# Tuning an antibody Fv against a DUF4258 domain-containing protein

The target is a DUF4258 domain-containing protein from Pseudomonadota.

Target sequence: MKPSATYTMHATQRMHERGITQAHTQIVLKYGEINCDSYVLNQKNTQKTIHDLQKNCRKATPSQQASLQHDLKILKQILDKGGVVVVEYNNAVLTCYNFNSHKRRKNYHR

Starting Fv, numbered sequentially along each chain: VH: EVQLVESGGGLVQPGGSLRLSCAASGFFIFDYIIHWVRQAPGKGLEWVAAIKIIPDNTYYADSVKGRFTISADTSKNTAYLQMNSLRAEDTAVYYCSRGLYPQIDDVWGQGTLVTVSS VL: DIQMTQSPSSLSASVGDRVTITCRASQDISRRLAWYQQKPGKAPKLLIYSTSNLQSGVPSRFSGSRSGTDFTLTISSLQPEDFATYYCQQYRPRPWTFGQGTKVEIK

In silico complex, binder last:
């Protein structure tokens, strides 16, 4: 119905290396906070997303609940990883990595 | 079939209130951002409000903040726009549409006319 | 708020003409720009998203490009069904804003 995001070969290789699936990246693109070309699910906003999802699931029809339970499963995996970042440009996933809010990469930022 | 249907438009006096509905079928509204976009007669498109249900967020254009409230009922798969303190400049066809990052989907309703006149 | 300035406001063209419409953003929006077509009495129809990606079912005569904050919609060979009003929209920061529109008329 609508085109899905594509994945570069390098993104696919990075995903396998880091234990990040296409399901993880799709959930990050769907629910993540947008910062330029990055989509971020950190621990805090993943927990909020899970909370709001569970609240809506209690009010939902059975078919809606099935869809929400699928997303909830993946969100819990993202939370267990401590968060996930996806870099997307022009409808292509370029890379992704596990979030690490305690380890700053400032040494290469200026 | 994927569809959005607006309803609730009509003629209302200045200062009055109206509630618009945006009923969705063929998809779940909690998977998307639902927008209200309006078009005054003979004029261009103006974004009005948006709702993301999960995580819960609402957004408003400055021209409607404090007067309009966007909401949704997940079990009815329907979004709403409560319009209070209506003014003549709110006269427009109101469309609802859906979108999802990183893509914008091309699903729009056919619109509902709101006329604010004495 | 980001202002989207379209030019021209209107233009007259013949079937077969190459038509170019521009849209300038008041600040950087990356590639998060869409183009819509609207015919009288109808809802807008998405043509292009993310600057240059054609929506499914949109003819290949439509294309989009970017130079900095200047965005261009091009119709390579205008067809009778292409006479309409065209809008750009930025969707990076909220509020998401539209250009004022460009009406393409029969010459």
């Amino acid at each position: 119905m609508k085109p899905s995001a594509t994945y570069t070969m390098h993104a696919t290789q990075r995903m396998h290396e880091r234990g990040i699936t296409q399901a993880h990246t799709q959930i990050v693109l769907k629910y993540g906070e947008i910062n330029c070309d990055s989509y971020v699910l950190n621990q805090k906003n993943t927990q909020k997303t899970i909370h709001d999802l569970q609240k809506n699931c209690r009010k939902a029809t059975p078919s809606q609940q099935a869809s929400l339970q699928h997303d909830l499963k993946i969100l819990k995996q993202i939370l267990d990883k401590g968060g996930v970042v996806v870099v997307e440009y022009n409808n292509a996933v370029l890379t992704c990595y596990n979030f690490n809010s305690h380890k700053r990469r400032k040494n290469y930022h200026r | 079939e994927v569809q959005l249907v607006e309803s609730g438009g009509g003629l209302v006096q200045p200062g009055g209130s109206l509630r618009l509905s945006c009923a969705a079928s063929g998809f779940f509204i909690f998977d998307y951002i639902i927008h209200w976009v309006r078009q005054a007669p003979g004029k261009g498109l103006e974004w009005v409000a948006a709702i993301k249900i999960i995580p819960d967020n609402t957004y408003y254009a400055d021209s409607v903040k404090g007067r309009f409230t966007i909401s949704a009922d997940t079990s009815k798969n329907t979004a709403y726009l409560q319009m209070n303190s209506l003014r003549a400049e709110d006269t427009a066809v109101y469309y609802c549409s859906r979108g999802l990052y990183p893509q914008i989907d091309d699903v729009w309703g056919q619109g509902t006319l709101v006329t604010v006149s004495s | 708020d980001i202002q989207m300035t379209q030019s021209p406001s209107s233009l007259s063209a013949s079937v077969g003409d190459r038509v170019t419409i521009t849209c300038r953003a008041s600040q950087d929006i990356s590639r998060r720009l869409a183009w819509y077509q609207q015919k009288p009495g109808k809802a807008p129809k998405l043509l292009i998203y993310s600057t240059s990606n054609l929506q499914s079912g949109v003819p290949s005569r439509f294309s989009g490009s970017r130079s900095g904050t200047d965005f261009t919609l091009t119709i390579s060979s205008l067809q009778p069904e292409d006479f309409a009003t065209y809008y750009c929209q930025q969707y990076r920061p909220r509020p998401w804003t539209f250009g004022q529109g460009t009406k393409v008329e029969i010459k």

All structures and binding effects here are model predictions, so experiments might show something different.

## Trial 1: heavy-chain Phe30→Leu, light-chain Arg31→Tyr/Tyr49→Asn

In predicted binding, this combination is neither a gain nor a loss relative to the starting design, which remains the baseline. In CDR-H1, Phe30 rests against target Gln64, Ser67 and Leu68, whereas the smaller leucine meets target Asn56. The new CDR-L1 tyrosine keeps arginine's packing against target Tyr89 and Asn90 and adds a hydrogen bond to target Glu88. Framework Asn49 gives up only marginal contacts. Gains and losses may cancel.

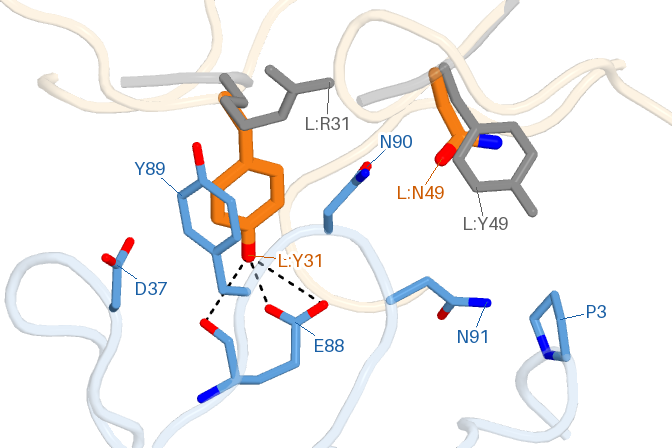
Light-chain Arg31→Tyr/Tyr49→Asn appears near target Pro3, Glu88, Tyr89 and Asn90, with old side chains gray, new ones orange and target residues blue. Dashes in these pictures mark polar contacts in a single prediction; a bond that most other predictions lack is treated as absent in the text.

## Trial 2: heavy-chain Leu100→Arg/Asp105→Ala, light-chain Arg31→Tyr

This variant is predicted to enhance affinity and becomes the baseline. Light-chain Tyr31 again donates a hydrogen bond to target Glu88, and heavy-chain Tyr101 now does too. In CDR-H3, Ala105 gives up a salt bridge to target Lys2, while Arg100 brings a like charge near target Lys30. Better pairing of the Glu88 carboxylate may outweigh these apparent costs, but no single replacement can take the credit.

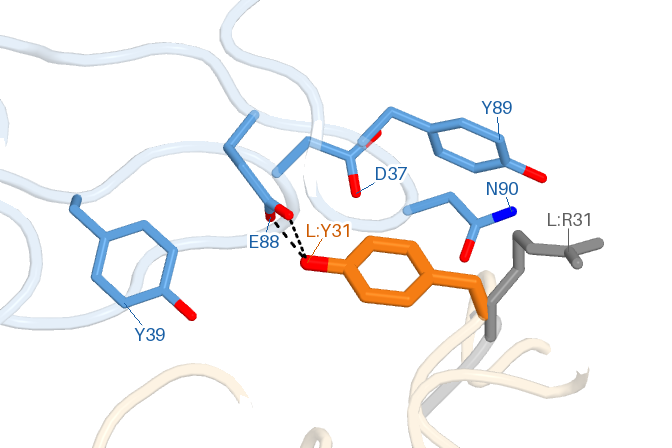
Light-chain Arg31→Tyr is shown with target Glu88, Tyr89 and Asn90.

## Trial 3: heavy-chain Ile54→Phe, light-chain Ser52→Asp/Asn53→Asp

These replacements are expected to weaken binding and are dropped. In CDR-H2, Ile54 fits against target Tyr31, Leu53 and Asn56; phenylalanine instead meets target Asp52 and Leu53. The Fv shifts and loses some CDR-H1 contacts, perhaps to accommodate the ring. The CDR-L2 aspartates, which lose faint contacts with target Asn90 and Asn91, may also contribute.

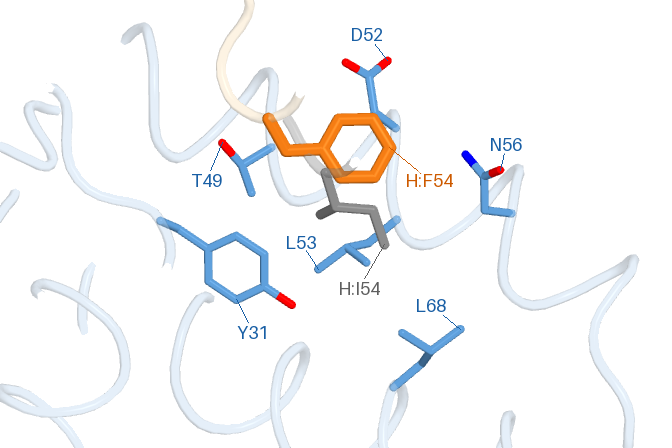
Heavy-chain Ile54→Phe is shown with target Tyr31, Asp52, Leu53 and Asn56.

## Trial 4: heavy-chain Ile54→Trp/Tyr101→Val

The pair is computed to be strongly unfavorable for binding, so the baseline stands. Tyr101 of CDR-H3 normally lies against target Leu29, Tyr39 and Glu88. Valine lacks its reach and hydroxyl, while tryptophan adds considerable bulk to CDR-H2. The variant cannot be placed reliably on the target, so either explanation remains conjecture.

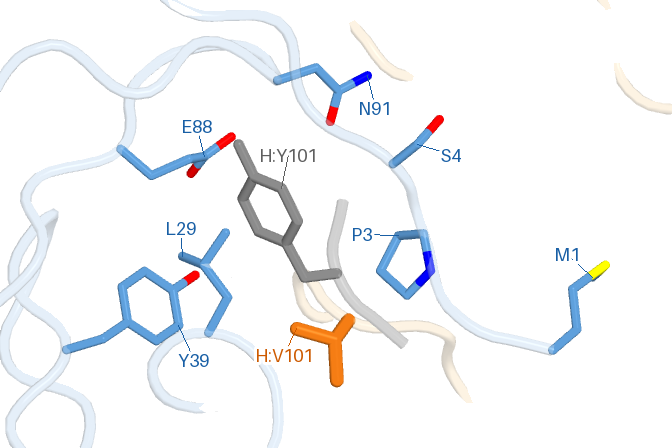
Heavy-chain Tyr101→Val is shown with target Leu29, Tyr39 and Glu88.

## Trial 5: heavy-chain Asp31→Pro/Asn57→Leu

In this binder, the pair reduces predicted binding and is discarded. Asp31 of CDR-H1 forms a salt bridge with target Lys30, which uncharged proline only grazes. Leu57 gives CDR-H2 a new contact with target Glu33, apparently too little to offset the lost charge pair and reduced packing by heavy-chain Phe28 and Phe30 on target Ser63, Gln64 and Ser67.

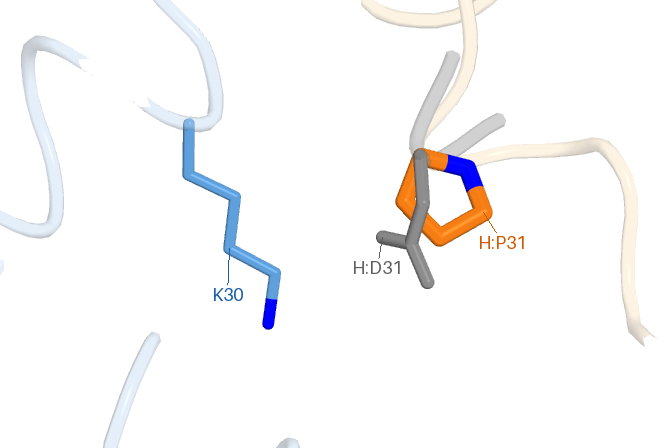
Heavy-chain Asp31→Pro is shown beside target Lys30, with the old binder overlaid on the new pose.

## Trial 6: heavy-chain Ile53→Asp, light-chain Tyr31→Trp/Tyr49→Trp

For modelled binding, this set is a step backward from the baseline. Light-chain Trp31 still covers target Tyr89 and Asn90 but loses the hydrogen bond to target Glu88, and light-chain Arg66 loses its bond to Tyr89. These losses may outweigh the closer packing of framework Trp49 against target Asn91. Heavy-chain position 53 stays in marginal contact.

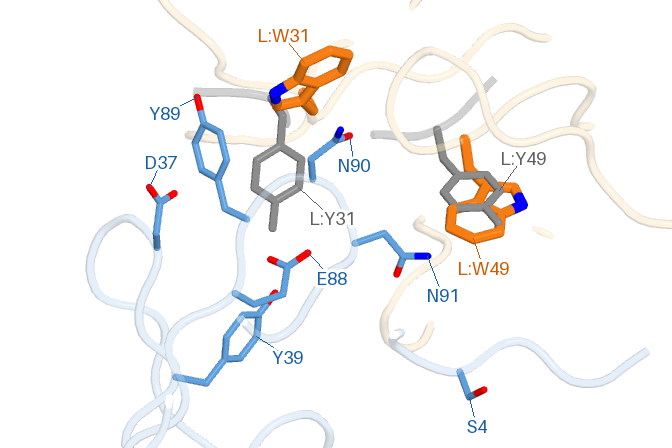
Light-chain Tyr31→Trp/Tyr49→Trp is shown with target Glu88, Tyr89, Asn90 and Asn91.

## Trial 7: heavy-chain Pro55→Gln/Tyr101→Met

This variant is predicted to lower affinity sharply and is not kept. Methionine preserves CDR-H3 packing against target Leu29 and Tyr39 but has no hydroxyl for target Glu88. In CDR-H2, glutamine trades proline's packing against target Tyr31, Lys48 and Thr49 for hydrogen bonds to Thr49 and the Tyr31 backbone. The Fv moves and sheds CDR-H1 contacts, suggesting that new hydrogen bonds need not repay a disturbed fit.

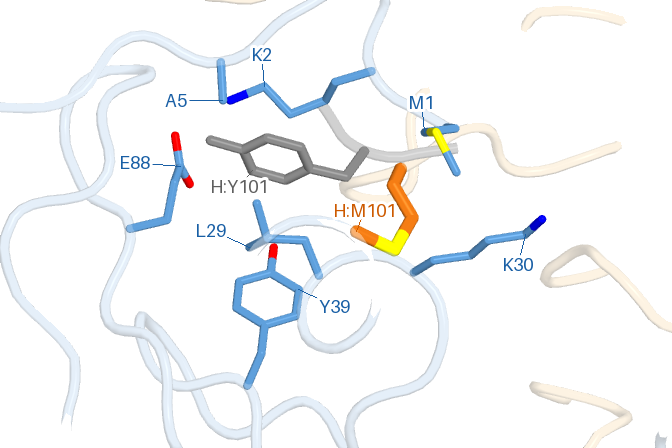
Heavy-chain Tyr101→Met is shown with target Leu29, Tyr39 and Glu88.

## Trial 8: heavy-chain Ile54→Val/Pro55→Leu/Tyr59→Phe

These CDR-H2 replacements are expected to weaken binding greatly, and the baseline holds. The shorter Val54 retains target Tyr31 but loses target Leu53 and Asn56. Leu55 merely brushes the surface that proline occupied, and position 59 has no lasting contact either way. All the new residues are hydrophobic, so shape, and perhaps proline's rigidity, seems to matter more than hydrophobicity alone.

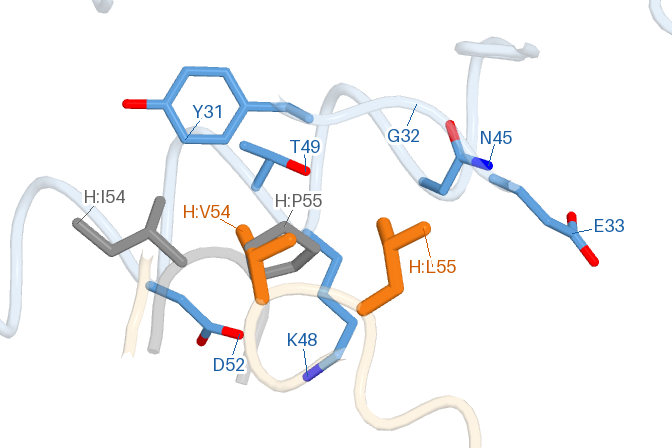
Heavy-chain Ile54→Val/Pro55→Leu is shown with target Tyr31, Lys48 and Thr49.

## Trial 9: heavy-chain Gln103→Tyr

This replacement is modelled as neutral for binding and is not retained. Gln103 of CDR-H3 has no stable partner in the baseline, whereas tyrosine reaches target Pro3. Aromatic rings often pair well with proline, but this contact near the target's N-terminus appears to add little.

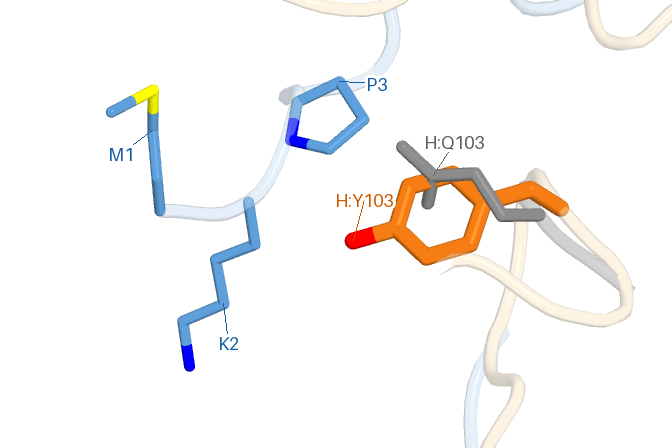
Heavy-chain Gln103→Tyr is shown with target Met1, Lys2 and Pro3.

## Trial 10: heavy-chain Ile53→Gln

In this binder, Ile53→Gln boosts predicted binding and joins the baseline. The CDR-H2 isoleucine only skims target Asp52 and Asn56, while glutamine hydrogen-bonds to Asn56. An amide probably suits this polar helix face better than a hydrocarbon does. Heavy-chain Asp56 and Thr74 also gain packing against target Asp52 and Ala60, respectively.

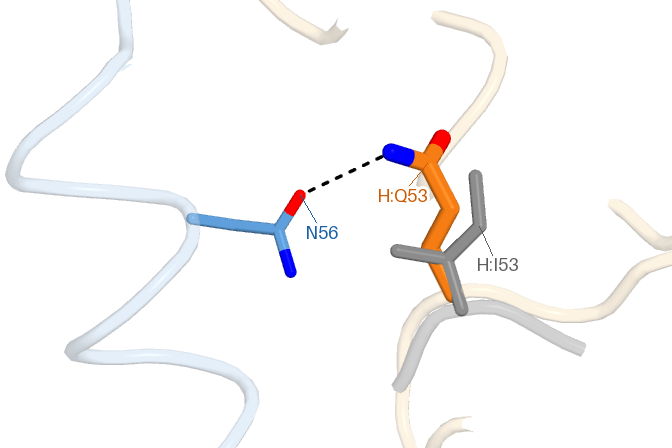
Heavy-chain Ile53→Gln is shown with target Asn56.

## Trial 11: heavy-chain Gly99→Ser/Ile104→Thr

In computed binding, the pair is an improvement over the baseline and is carried forward. Neither CDR-H3 position holds a steady contact before or after, so direct interactions do not explain the gain. Heavy-chain Gln103 now settles against target Pro3, and light-chain Tyr31 against target Glu88, although heavy-chain Asp56 loses its new packing. An effect on loop shape is plausible.

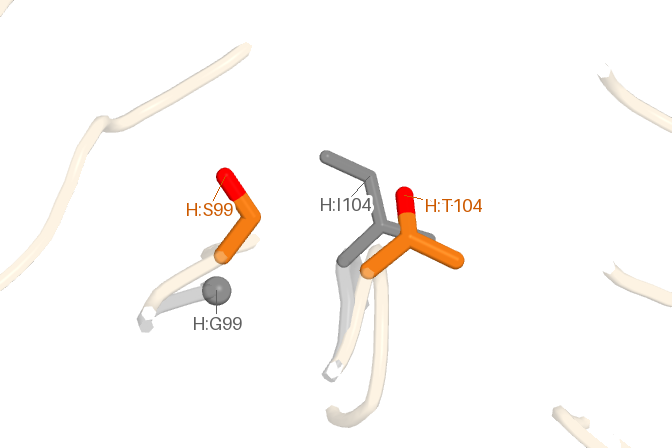
Heavy-chain Gly99→Ser/Ile104→Thr is shown with no target residue close enough to draw.

## Trial 12: heavy-chain Pro102→Leu

This variant is modelled as strongly affinity-lowering and is dropped. Pro102 of CDR-H3 sits against target Pro3 and Asn91; leucine instead meets target Ile34 and Tyr39. Other loops suffer too, with heavy-chain Gln53 losing its bond to target Asn56. Proline's constrained backbone may help position the wider interface.

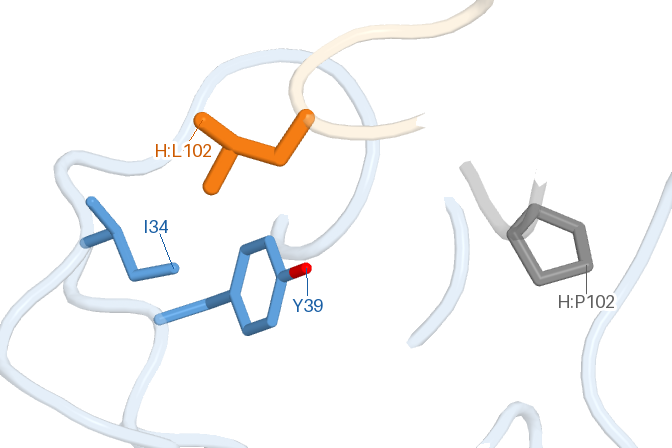
Heavy-chain Pro102→Leu is shown near target Ile34 and Tyr39, with the old binder overlaid on the new pose.

## Trial 13: light-chain Tyr49→Phe

This framework replacement is expected to leave binding about as it is, and tyrosine stays. Either ring contacts target Pro3, so the hydroxyl seems dispensable. Heavy-chain Pro102 loses its packing against target Asn91 at no evident cost.

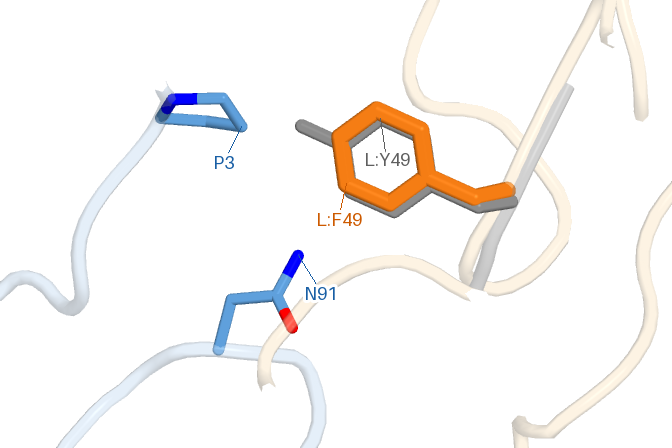
Light-chain Tyr49→Phe is shown with target Pro3 and Asn91.

## Trial 14: light-chain Ser50→Tyr

The replacement is predicted to be unfavorable for binding, so serine stays. Ser50 of CDR-L2 hydrogen-bonds to target Asn91. Tyrosine spreads across target Glu88, Asn90 and Asn91 and bonds to Glu88, but light-chain Tyr31 loses its hold on that glutamate, and light-chain Tyr49 leaves target Pro3. The larger residue apparently competes with its own neighbors.

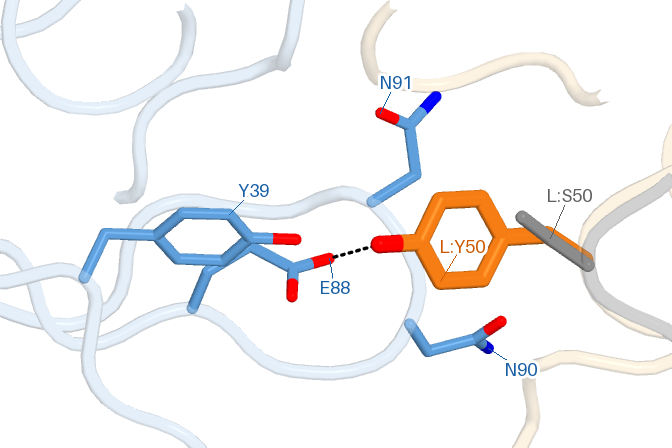
Light-chain Ser50→Tyr is shown with target Glu88, Asn90 and Asn91.

## Trial 15: heavy-chain Phe28→Trp, light-chain Tyr49→Phe/Arg92→Ile

Here the combination greatly reduces computed binding and is discarded. Phe28 of CDR-H1 lies along target Ser63, Gln64 and Ser67; tryptophan meets target Gln64 and Leu68, and neighboring heavy-chain Phe30 changes partners. Light-chain Tyr49→Phe is neutral alone, and light-chain position 92 has no stable contact. Tryptophan's bulk is therefore a likely cause, though it is not tested separately.

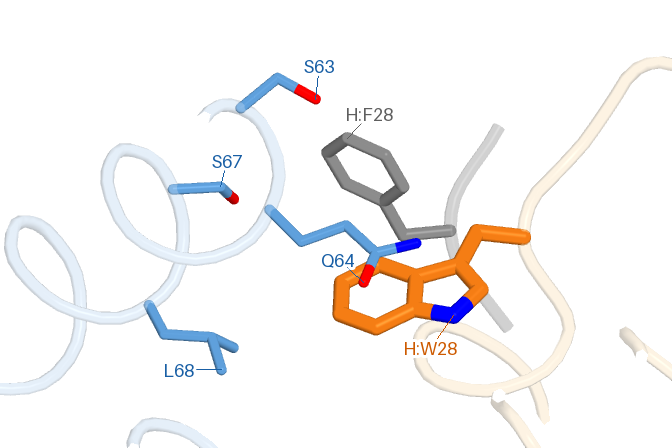
Heavy-chain Phe28→Trp is shown with target Ser63, Gln64, Ser67 and Leu68.

## Trial 16: heavy-chain Phe30→Leu/Pro55→Ser/Asp56→Asn

For predicted binding, this set is a large step backward, and the baseline is unchanged. In CDR-H1, Leu30 keeps target Leu68 but exchanges target Gln64 for Asn56. In CDR-H2, Ser55 swaps proline's packing for a backbone hydrogen bond to target Lys48, while position 56 loses its backbone bond to target Asp52. Since Phe30→Leu is tolerated in the first trial's combination, a loosened CDR-H2 may be the greater problem.

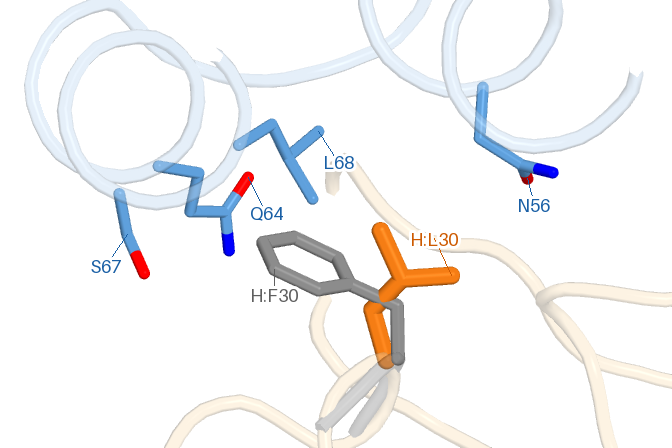
Heavy-chain Phe30→Leu is shown with target Asn56, Gln64, Ser67 and Leu68.

## The resulting design

The best design combines heavy-chain Ile53→Gln/Gly99→Ser/Leu100→Arg/Ile104→Thr/Asp105→Ala with light-chain Arg31→Tyr. It is predicted to bind far better than the starting Fv, with a confidently modelled interface.

Final sequence: VH: EVQLVESGGGLVQPGGSLRLSCAASGFFIFDYIIHWVRQAPGKGLEWVAAIKQIPDNTYYADSVKGRFTISADTSKNTAYLQMNSLRAEDTAVYYCSRSRYPQTADVWGQGTLVTVSS VL: DIQMTQSPSSLSASVGDRVTITCRASQDISYRLAWYQQKPGKAPKLLIYSTSNLQSGVPSRFSGSRSGTDFTLTISSLQPEDFATYYCQQYRPRPWTFGQGTKVEIK

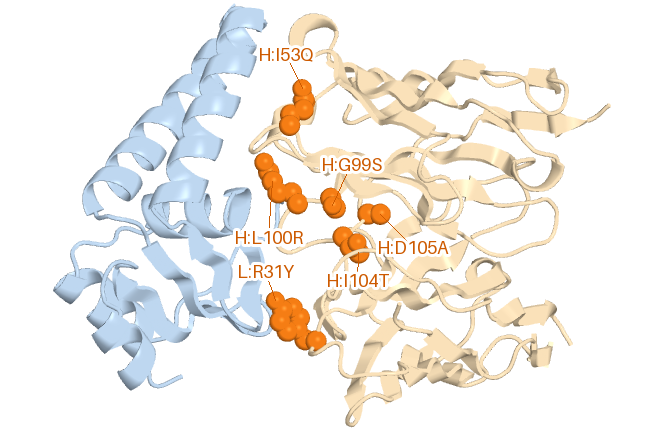
The whole complex shows the target in pale blue, the binder in pale orange and the changed side chains as orange spheres.

## What this target wants from a binder

Along the target's helices, the predictions favor closely fitted heavy-chain side chains: Phe28 and Phe30 around target Gln64, Ile54 against target Tyr31 and Leu53, and Pro55 against target Lys48 and Thr49. They also favor matched polar partners, with an amide at heavy-chain position 53 for target Asn56 and probably an acid at heavy-chain position 31 for target Lys30.

Around target Glu88, the preferred arrangement has hydroxyl-bearing rings at heavy-chain Tyr101 and light-chain Tyr31, alongside a salt bridge from light-chain Arg32, which is never varied. Rigid heavy-chain Pro102 and small light-chain Ser50 appear to support this patch, and small polar residues at heavy-chain positions 99 and 104 are favored as a pair.

The clearest things to avoid, each tested alone, are leucine at heavy-chain position 102 and tyrosine at light-chain position 50. Combined replacements also argue against enlarging heavy-chain Phe28, resizing heavy-chain Ile54, replacing heavy-chain Pro55 or removing either tyrosine that bonds to target Glu88. Overall, the predictions favor new contacts that leave these existing ones in place.